# A nanobody against an HTH arsR-type domain-containing protein

The starting design is a nanobody (VHH) that sits across the helices and strands of its target, an HTH arsR-type domain-containing protein. Every structure and outcome here reflects a prediction model's reading of the interface, not an experiment.

Target sequence: MEPLLIYKALSNETRCQILSWLKNPENHFDEKPYLEQDLNFQVGVCVGDIQLKTGLAQSVISSYLLTMKKAGLLDSDRIGKWTYYRRNEKTIREFSEYVQNEL

Starting design: DVQLVESGGGLVQPGGSLRLSCAASGFPISILPTGWFRQAPGKEREFIGSISSSDRRTFYAVSEKGRFTISRDNSKNTLYLQMNSLRPEDTAVYYCAAFLMGDGDDADYWGQGTLVTVSS

The two are predicted to dock like this:
């Protein structure tokens, strides 16, 4: 866990918003297409759905996701034809403990 | 600047085995999902399988039926494809790929490819 990378990743409103949406994806995204493919939000949210919800250009979202991946805040998988993103709960928990204990 | 370089391709007899390597540079290979594609002569590029970024969970195209195994060595920053029981139909250029926004038969980063020929 690299705290400086996490500070930089979280110093942006949209990147924080992405983490918030992924905490309870059923409140923000439609799970029906996932269930039809024998998936659910346990695998994460499809990158296309995230991009659509932000309303931002692909190059901007690409840069944001890479920044969050370098910080260890997100996990992602390619399943079939699509890339899915979810929270890295281990990193987020370690960061929470770091903030509580060291700052 | 992620860079991916495949190696280990070559000529192998039917029934044989081959291990492909994909050396990553510019980033830790563990931070993106990575995987393998292939393109046989005259055919469309075909997804083989992938490995997750953090928990090493693997996903394979149904057609591979357990003959191929994807693994990753984070200390060597290298992705592997172990291919067993090779058949002439496996003759193709094999590509290493990494995924950020990629969908369908697309990825964000590609290697140059390594040729595997399965022939007696």
């Amino acid at each position: 866990m690299e705290p400086l990378l996490i500070y930089k990743a979280l110093s942006n409103e949209t990147r924080c918003q992405i983490l918030s949406w992924l905490k309870n994806p059923e409140n923000h995204f439609d799970e029906k297409p996932y269930l039809e493919q024998d998936l659910n939000f346990q695998v994460g949210v499809c990158v296309g759905d995230i991009q659509l919800k932000t309303g931002l250009a692909q190059s901007v979202i690409s840069s944001y996701l890479l920044t969050m991946k370098k910080a260890g805040l997100l996990d992602s998988d390619r399943i079939g034809k699509w890339t899915y993103y979810r929270r890295n709960e281990k990193t987020i928990r370690e960061f929470s403990e770091y903030v509580q204990n060291e700052l | 600047d992620v860079q991916l370089v495949e190696s280990g391709g070559g000529l192998v007899q039917p029934g044989g085995s081959l291990r492909l390597s994909c050396a990553a540079s510019g980033f830790p290979i563990s931070i993106l999902p990575t995987g393998w594609f292939r393109q046989a002569p005259g055919k469309e590029r075909e997804f083989i399988g992938s490995i997750s970024s953090s928990d090493r969970r693997t996903f394979y195209a149904v057609s591979e039926k357990g003959r191929f195994t994807i693994s990753r060595d984070n200390s060597k920053n290298t992705l592997y494809l172990q291919m067993n029981s090779l058949r002439p139909e496996d003759t193709a250029v094999y590509y290493c790929a990494a995924f950020l926004m990629g969908d369908g038969d697309d990825a964000d980063y590609w290697g140059q490819g390594t040729l595997v020929t399965v022939s007696s």

Numbering runs sequentially along each chain, not by an antibody scheme. CDR1 meets target Lys69 and Lys70, while CDR2 follows the target strand from Asp75 to Ile79. CDR3 rests against the target helix around Ser62 and extends to Lys81 and Trp82. Target Arg78 lies among CDR2, CDR3 and the binder's framework residue Phe47.

## Along the strand and toward the helix

The first design carries D55N. Binder Asp55 forms a salt bridge with target Arg86 but also lies near the negative charge of target Asp77. The edit is predicted to be tolerated, and the starting design remains the current lead. Asn55 only grazes Asp77, so losing an attraction and a repulsion together may roughly cancel out.

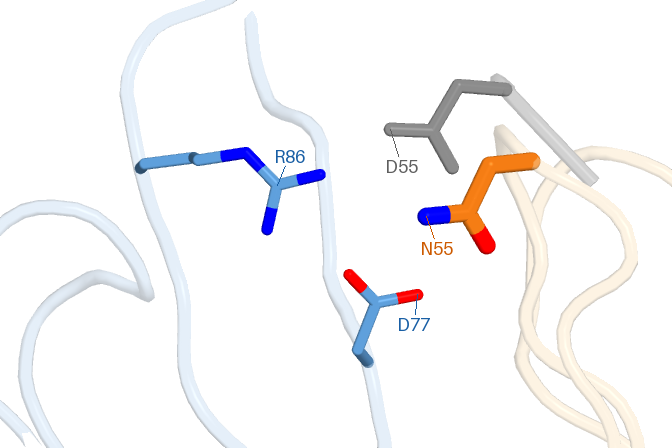
D55N beside target Asp77 and Arg86, with the old side chain in gray, the new one in orange and target residues in blue. Throughout, dashed lines are the polar contacts of just the one model drawn; the text follows the consensus of the predictions, so the two can differ.

P33A replaces a CDR1 proline that rests on target Ser76 and Asp77. The prediction is neutral, and the edit is not kept. Ala33 holds on to Asp77 alone, suggesting that this position's contact with Ser76 adds little.

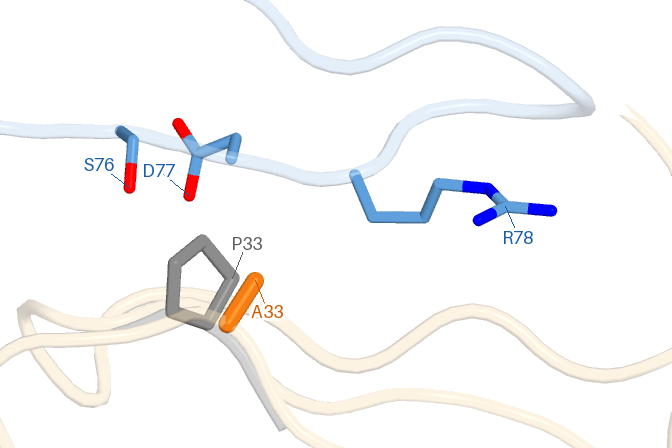
P33A next to target Ser76, Asp77 and Arg78.

The next design pairs S54G with M101L. Binder Ser54 hydrogen-bonds to target Asp75, and Met101 lies against target Val47, Ile61 and Ser62. Together the edits are predicted to be tolerated, leaving the current lead in place. Gly54 has no lasting contact, while Leu101 touches target Gln58, Ile61 and Ser62. Leucine plausibly supplies much of the same hydrophobic surface as methionine.

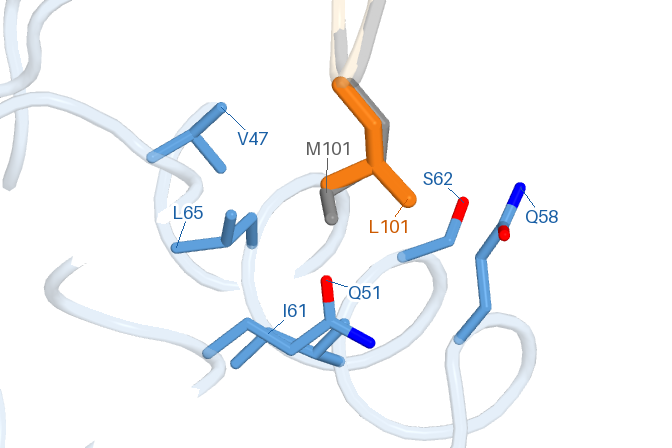
M101L among target Val47, Gln58, Ile61 and Ser62.

## CDR3 between the target's loop and helix

G104L adds a side chain to a glycine whose backbone hydrogen-bonds to target Arg78 and Lys81. This is predicted to be damaging, so glycine stays. Leu104 keeps both bonds and adds packing against target Lys81 and Trp82, but binder Phe47 loses its contact with Arg78. The extra bulk may shift how the binder sits around that arginine.

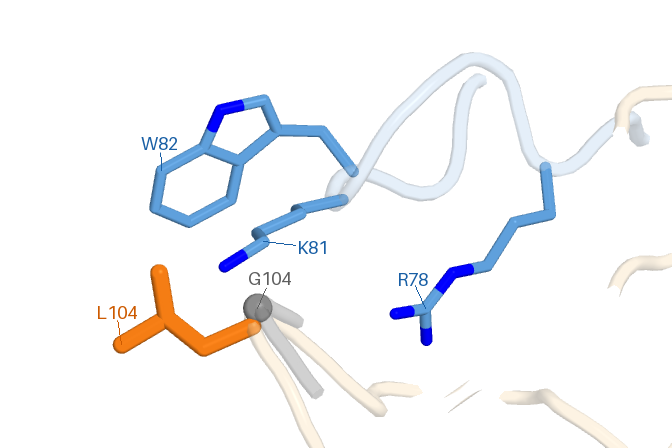
G104L with target Arg78, Lys81 and Trp82.

G102A alters another CDR3 glycine, whose backbone bonds to target Thr83. The edit is predicted to be advantageous, and this design becomes the current lead. The backbone of Ala102 bonds to target Arg78 instead. Since the methyl group makes no evident contact, it may help by restricting the loop's flexibility.

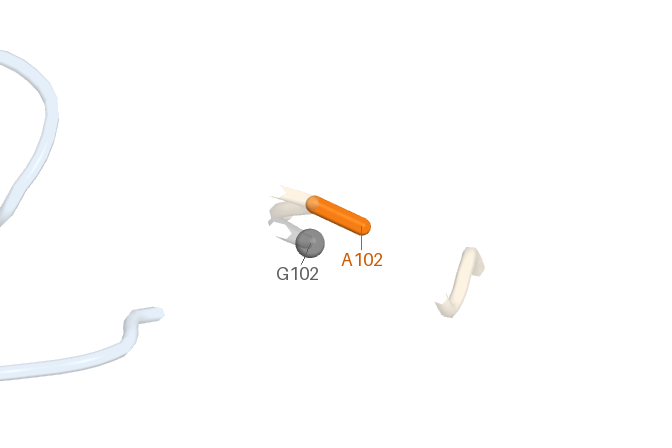
G102A, with no target residue close enough to be drawn.

On this background, G104L is combined with D105T. Gly104 makes its backbone bonds to target Arg78 and Lys81, and binder Asp105 forms a salt bridge with Lys81. The pair is predicted to be severely damaging and is dropped. Leu104 bonds to and leans on Lys81 but loses the Arg78 bond, while Thr105 merely brushes Arg78. Losing the salt bridge may compound the cost of leucine, though the shares cannot be separated.

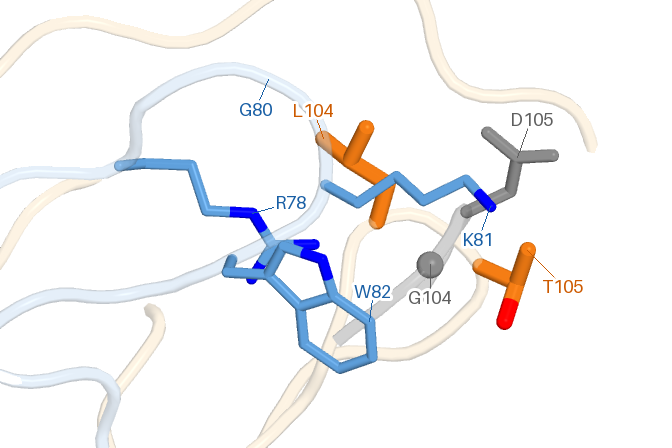
G104L and D105T near target Arg78, Gly80, Lys81 and Trp82.

L100T changes a leucine that nestles against target Ser62, Leu65 and Leu66, with a backbone bond to Tyr85. The predicted effect is damaging, and Leu100 is retained. Threonine keeps the backbone bond and hydrogen-bonds to Ser62, and binder Ser52 gains contact with target Asp77, but packing on both target leucines disappears. A polar bond probably cannot repay the lost hydrophobic contact.

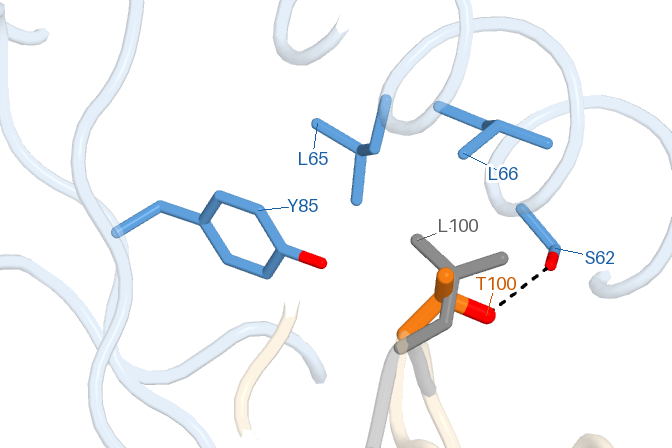
L100T facing target Ser62, Leu65, Leu66 and Tyr85.

## Side-chain packing across the three CDRs

In CDR2, F59L replaces an aromatic ring lying over target Asp77 and Ile79. It is predicted to be tolerated, without displacing the current lead. Leu59 makes only glancing contact with target Gly80, so the ring's packing appears dispensable in this design.

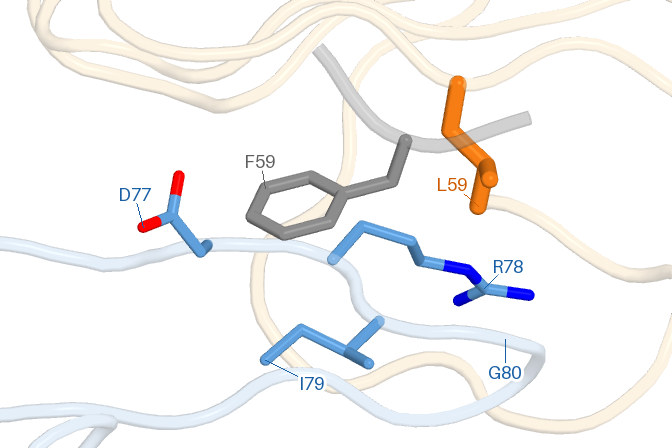
F59L beside the target segment from Asp77 to Gly80.

I31L and D103E come together. Binder Ile31 touches target Lys70 and bonds through its backbone to Lys69, while Asp103 rests on target Trp82. This design is predicted to be strongly advantageous and becomes the current lead, carrying both edits along with G102A.

Leu31 keeps the backbone bond and now packs against both lysines. Glu103 touches target Val47 as well as Trp82, and hydrogen-bonds to the backbone of target Gly48. Elsewhere, binder Pro33 gains packing on target Arg78, Ser54 gains packing on target Asp75, and Ala102 bonds to target Thr83, while Met101 leaves target Gln51. Glutamate's longer reach and leucine's different branching could both contribute, but neither edit is tested alone.

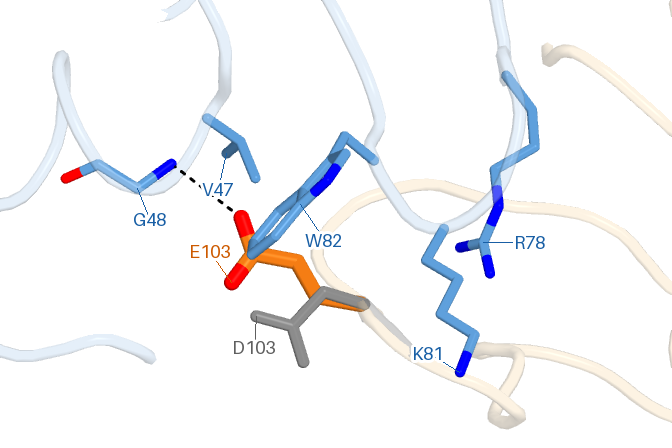
D103E with target Val47, Gly48 and Trp82.

## CDR2 opposite target Asp77

S52R puts a long, positive side chain where binder Ser52 scarcely reaches target Ser76 and Asp77. The edit is predicted to be damaging and is set aside. Arg52 forms a salt bridge with Asp77 but approaches the like charge of target Arg86. Binder Ser54 gains a bond to Arg86, and Phe59 moves from target Asp77 and Ile79 to Gly80. Crowding in CDR2 may outweigh the new charge pair.

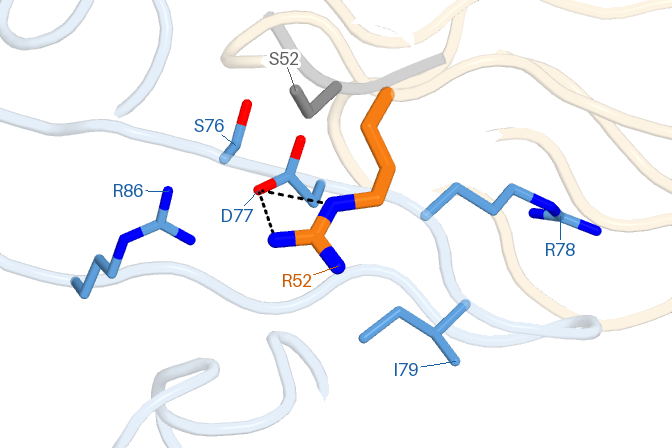
S52R near target Ser76, Asp77 and Arg86.

S52K places lysine at the same lightly engaged serine. Here too the prediction is damaging, and the current lead stands. Lys52 pairs with target Asp77 without a close approach to Arg86. Binder Ser53 and Ser54 gain bonds to Asp77, but Ser54 loses packing on target Asp75 and Phe59 loses it on Asp77. Size therefore seems a better shared explanation than charge repulsion.

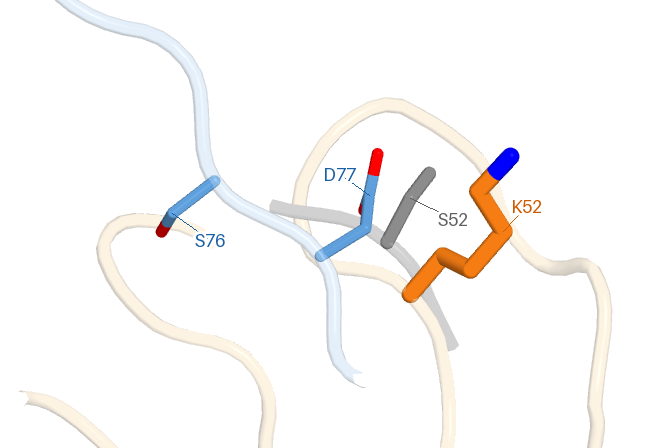
S52K beside target Ser76 and Asp77.

## CDR1 and CDR3 on the helical face

L100W and M101Q change neighboring residues. Binder Leu100 covers target Ser62, Leu65 and Leu66, and Met101 covers target Val47, Ile61 and Ser62. Predicted to be severely damaging, the combination goes no further. Trp100 keeps the backbone bond to target Tyr85 but loses Leu65. Gln101 hydrogen-bonds to target Gln58 and Ser62 while giving up Val47 and Ile61. Poorer hydrophobic packing is a likely cause, and either edit could be responsible.

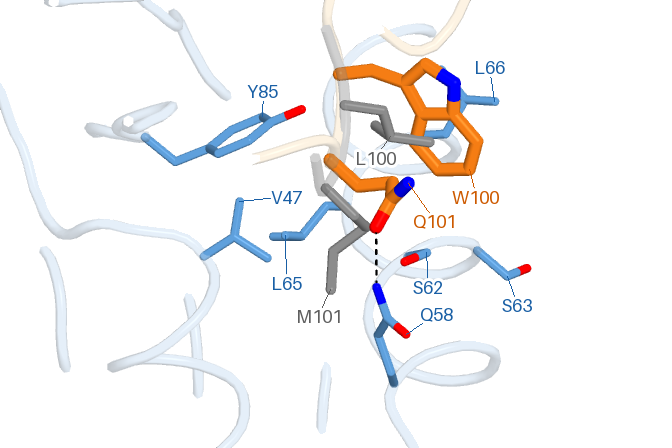
L100W and M101Q with target Val47, Gln58, Ser62, Leu65 and Leu66.

Another design joins L31V to D55N. Binder Leu31 lies against target Lys69 and Lys70, and Asp55 sits near target Asp77. The outcome is predicted to be damaging, so neither edit is adopted. Val31 retains Lys69 but loses Lys70, Asn55 has no stable partner, and binder Pro33 parts from target Arg78. Because D55N alone is neutral in the starting design, the shorter valine is the likelier cause.

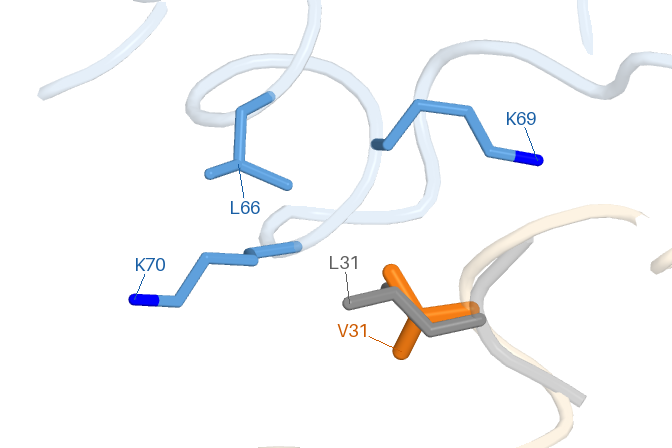
L31V near target Leu66, Lys69 and Lys70.

P33N is paired with M101V. Binder Pro33 spans target Ser76 to Arg78, and Met101 contacts target Val47, Ile61 and Ser62. This design is predicted to be highly damaging, and the current lead is unchanged. Asn33 hydrogen-bonds to Ser76, and Val101 keeps methionine's partners while adding target Gln58. However, binder Leu31 loses its packing on both lysines, Phe27 moves onto target Leu66 and Lys70, and Ser50 loses its bond to target Arg78. This suggests a rearranged CDR1, although neither edit is isolated.

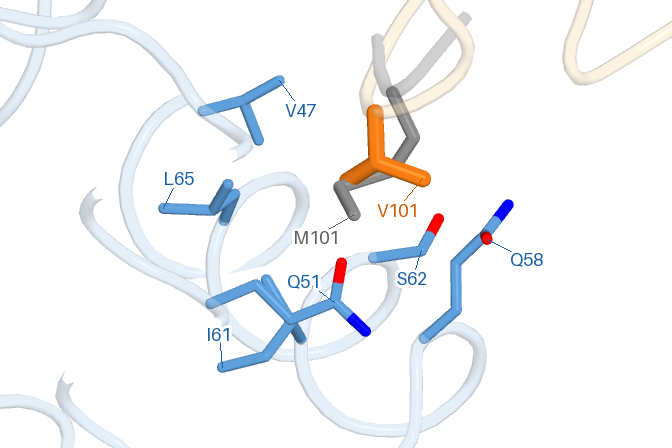
M101V among target Val47, Gln58, Ile61 and Ser62.

## Polar contacts along the strand and loop

S52D and D105E alter two lightly engaged residues: Ser52 skims target Ser76 and Asp77, and Asp105 now only brushes target Lys81. The pair is predicted to be damaging and is not carried forward. Asp52 presses against the like-charged Asp77, and Glu105 finds no steady partner. Binder Phe59 loses Asp77 and Glu103 loses its bond to target Gly48, though Met101 regains target Gln51. Repulsion may add to the crowding suspected at position 52, but D105E could also contribute.

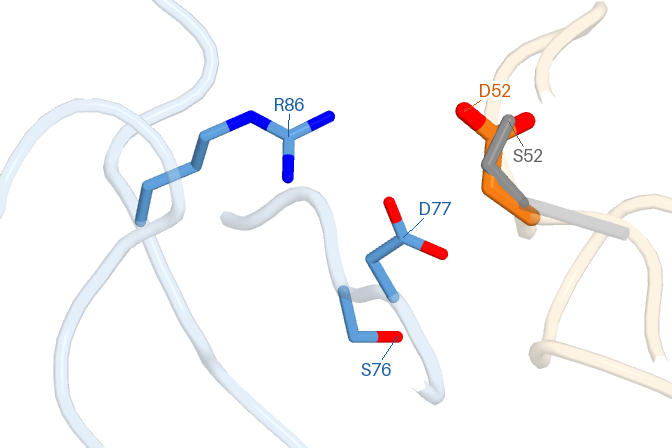
S52D beside target Ser76, Asp77 and Arg86.

S50T comes with R57Q. Binder Ser50 touches target Arg78 and bonds to its backbone, while Arg57 forms a salt bridge with target Asp77 near target Arg86. The prediction is damaging, and both edits are left out. Thr50 preserves serine's contacts, but Gln57 disengages. Binder Ser54 and Phe59 lose some packing on the strand and Ala102 loses its bond to target Thr83, while Met101 picks up target Gln51. The missing salt bridge is a plausible cause, as is threonine's added bulk.

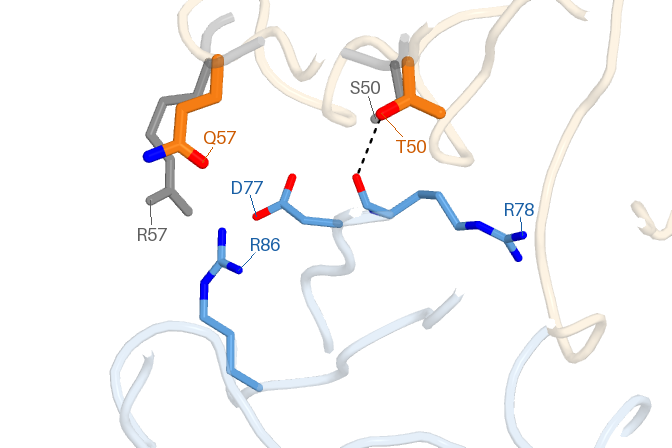
S50T and R57Q with target Asp77, Arg78 and Arg86.

## The whole interface

The best design overall carries I31L, G102A and D103E. It is predicted to be far better than the start, and its interface is modelled with confidence.

Final design: DVQLVESGGGLVQPGGSLRLSCAASGFPISLLPTGWFRQAPGKEREFIGSISSSDRRTFYAVSEKGRFTISRDNSKNTLYLQMNSLRPEDTAVYYCAAFLMAEGDDADYWGQGTLVTVSS

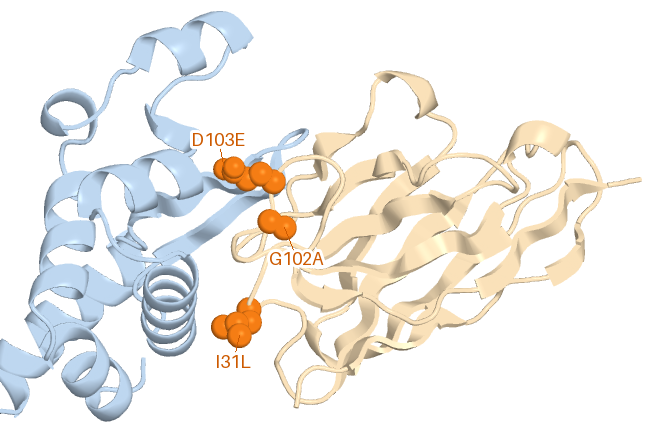
The final complex, with the target in pale blue, the binder in pale orange and side chains that differ from the start as orange spheres.

Against this target's helices, the predictions favor nonpolar, nonaromatic binder side chains: leucine at 31, leucine at 100, and methionine or leucine at 101. Further along CDR3 they favor alanine at 102 and glycine at 104, whose backbones bond to target Arg78, Lys81 and Thr83. Glutamate at 103 reaches target Gly48 and is favored together with Leu31.

Along the target strand, the predictions favor keeping small serines at binder positions 50 and 52, and Arg57 opposite target Asp77, although the evidence for 50 and 57 comes from one paired design. Ala33, Gly54, Asn55 and Leu59 each appear in a tolerated design. The predictions argue against large or charged residues at 52, bulk at 104, and trading hydrophobic contact on the helix for polar bonds.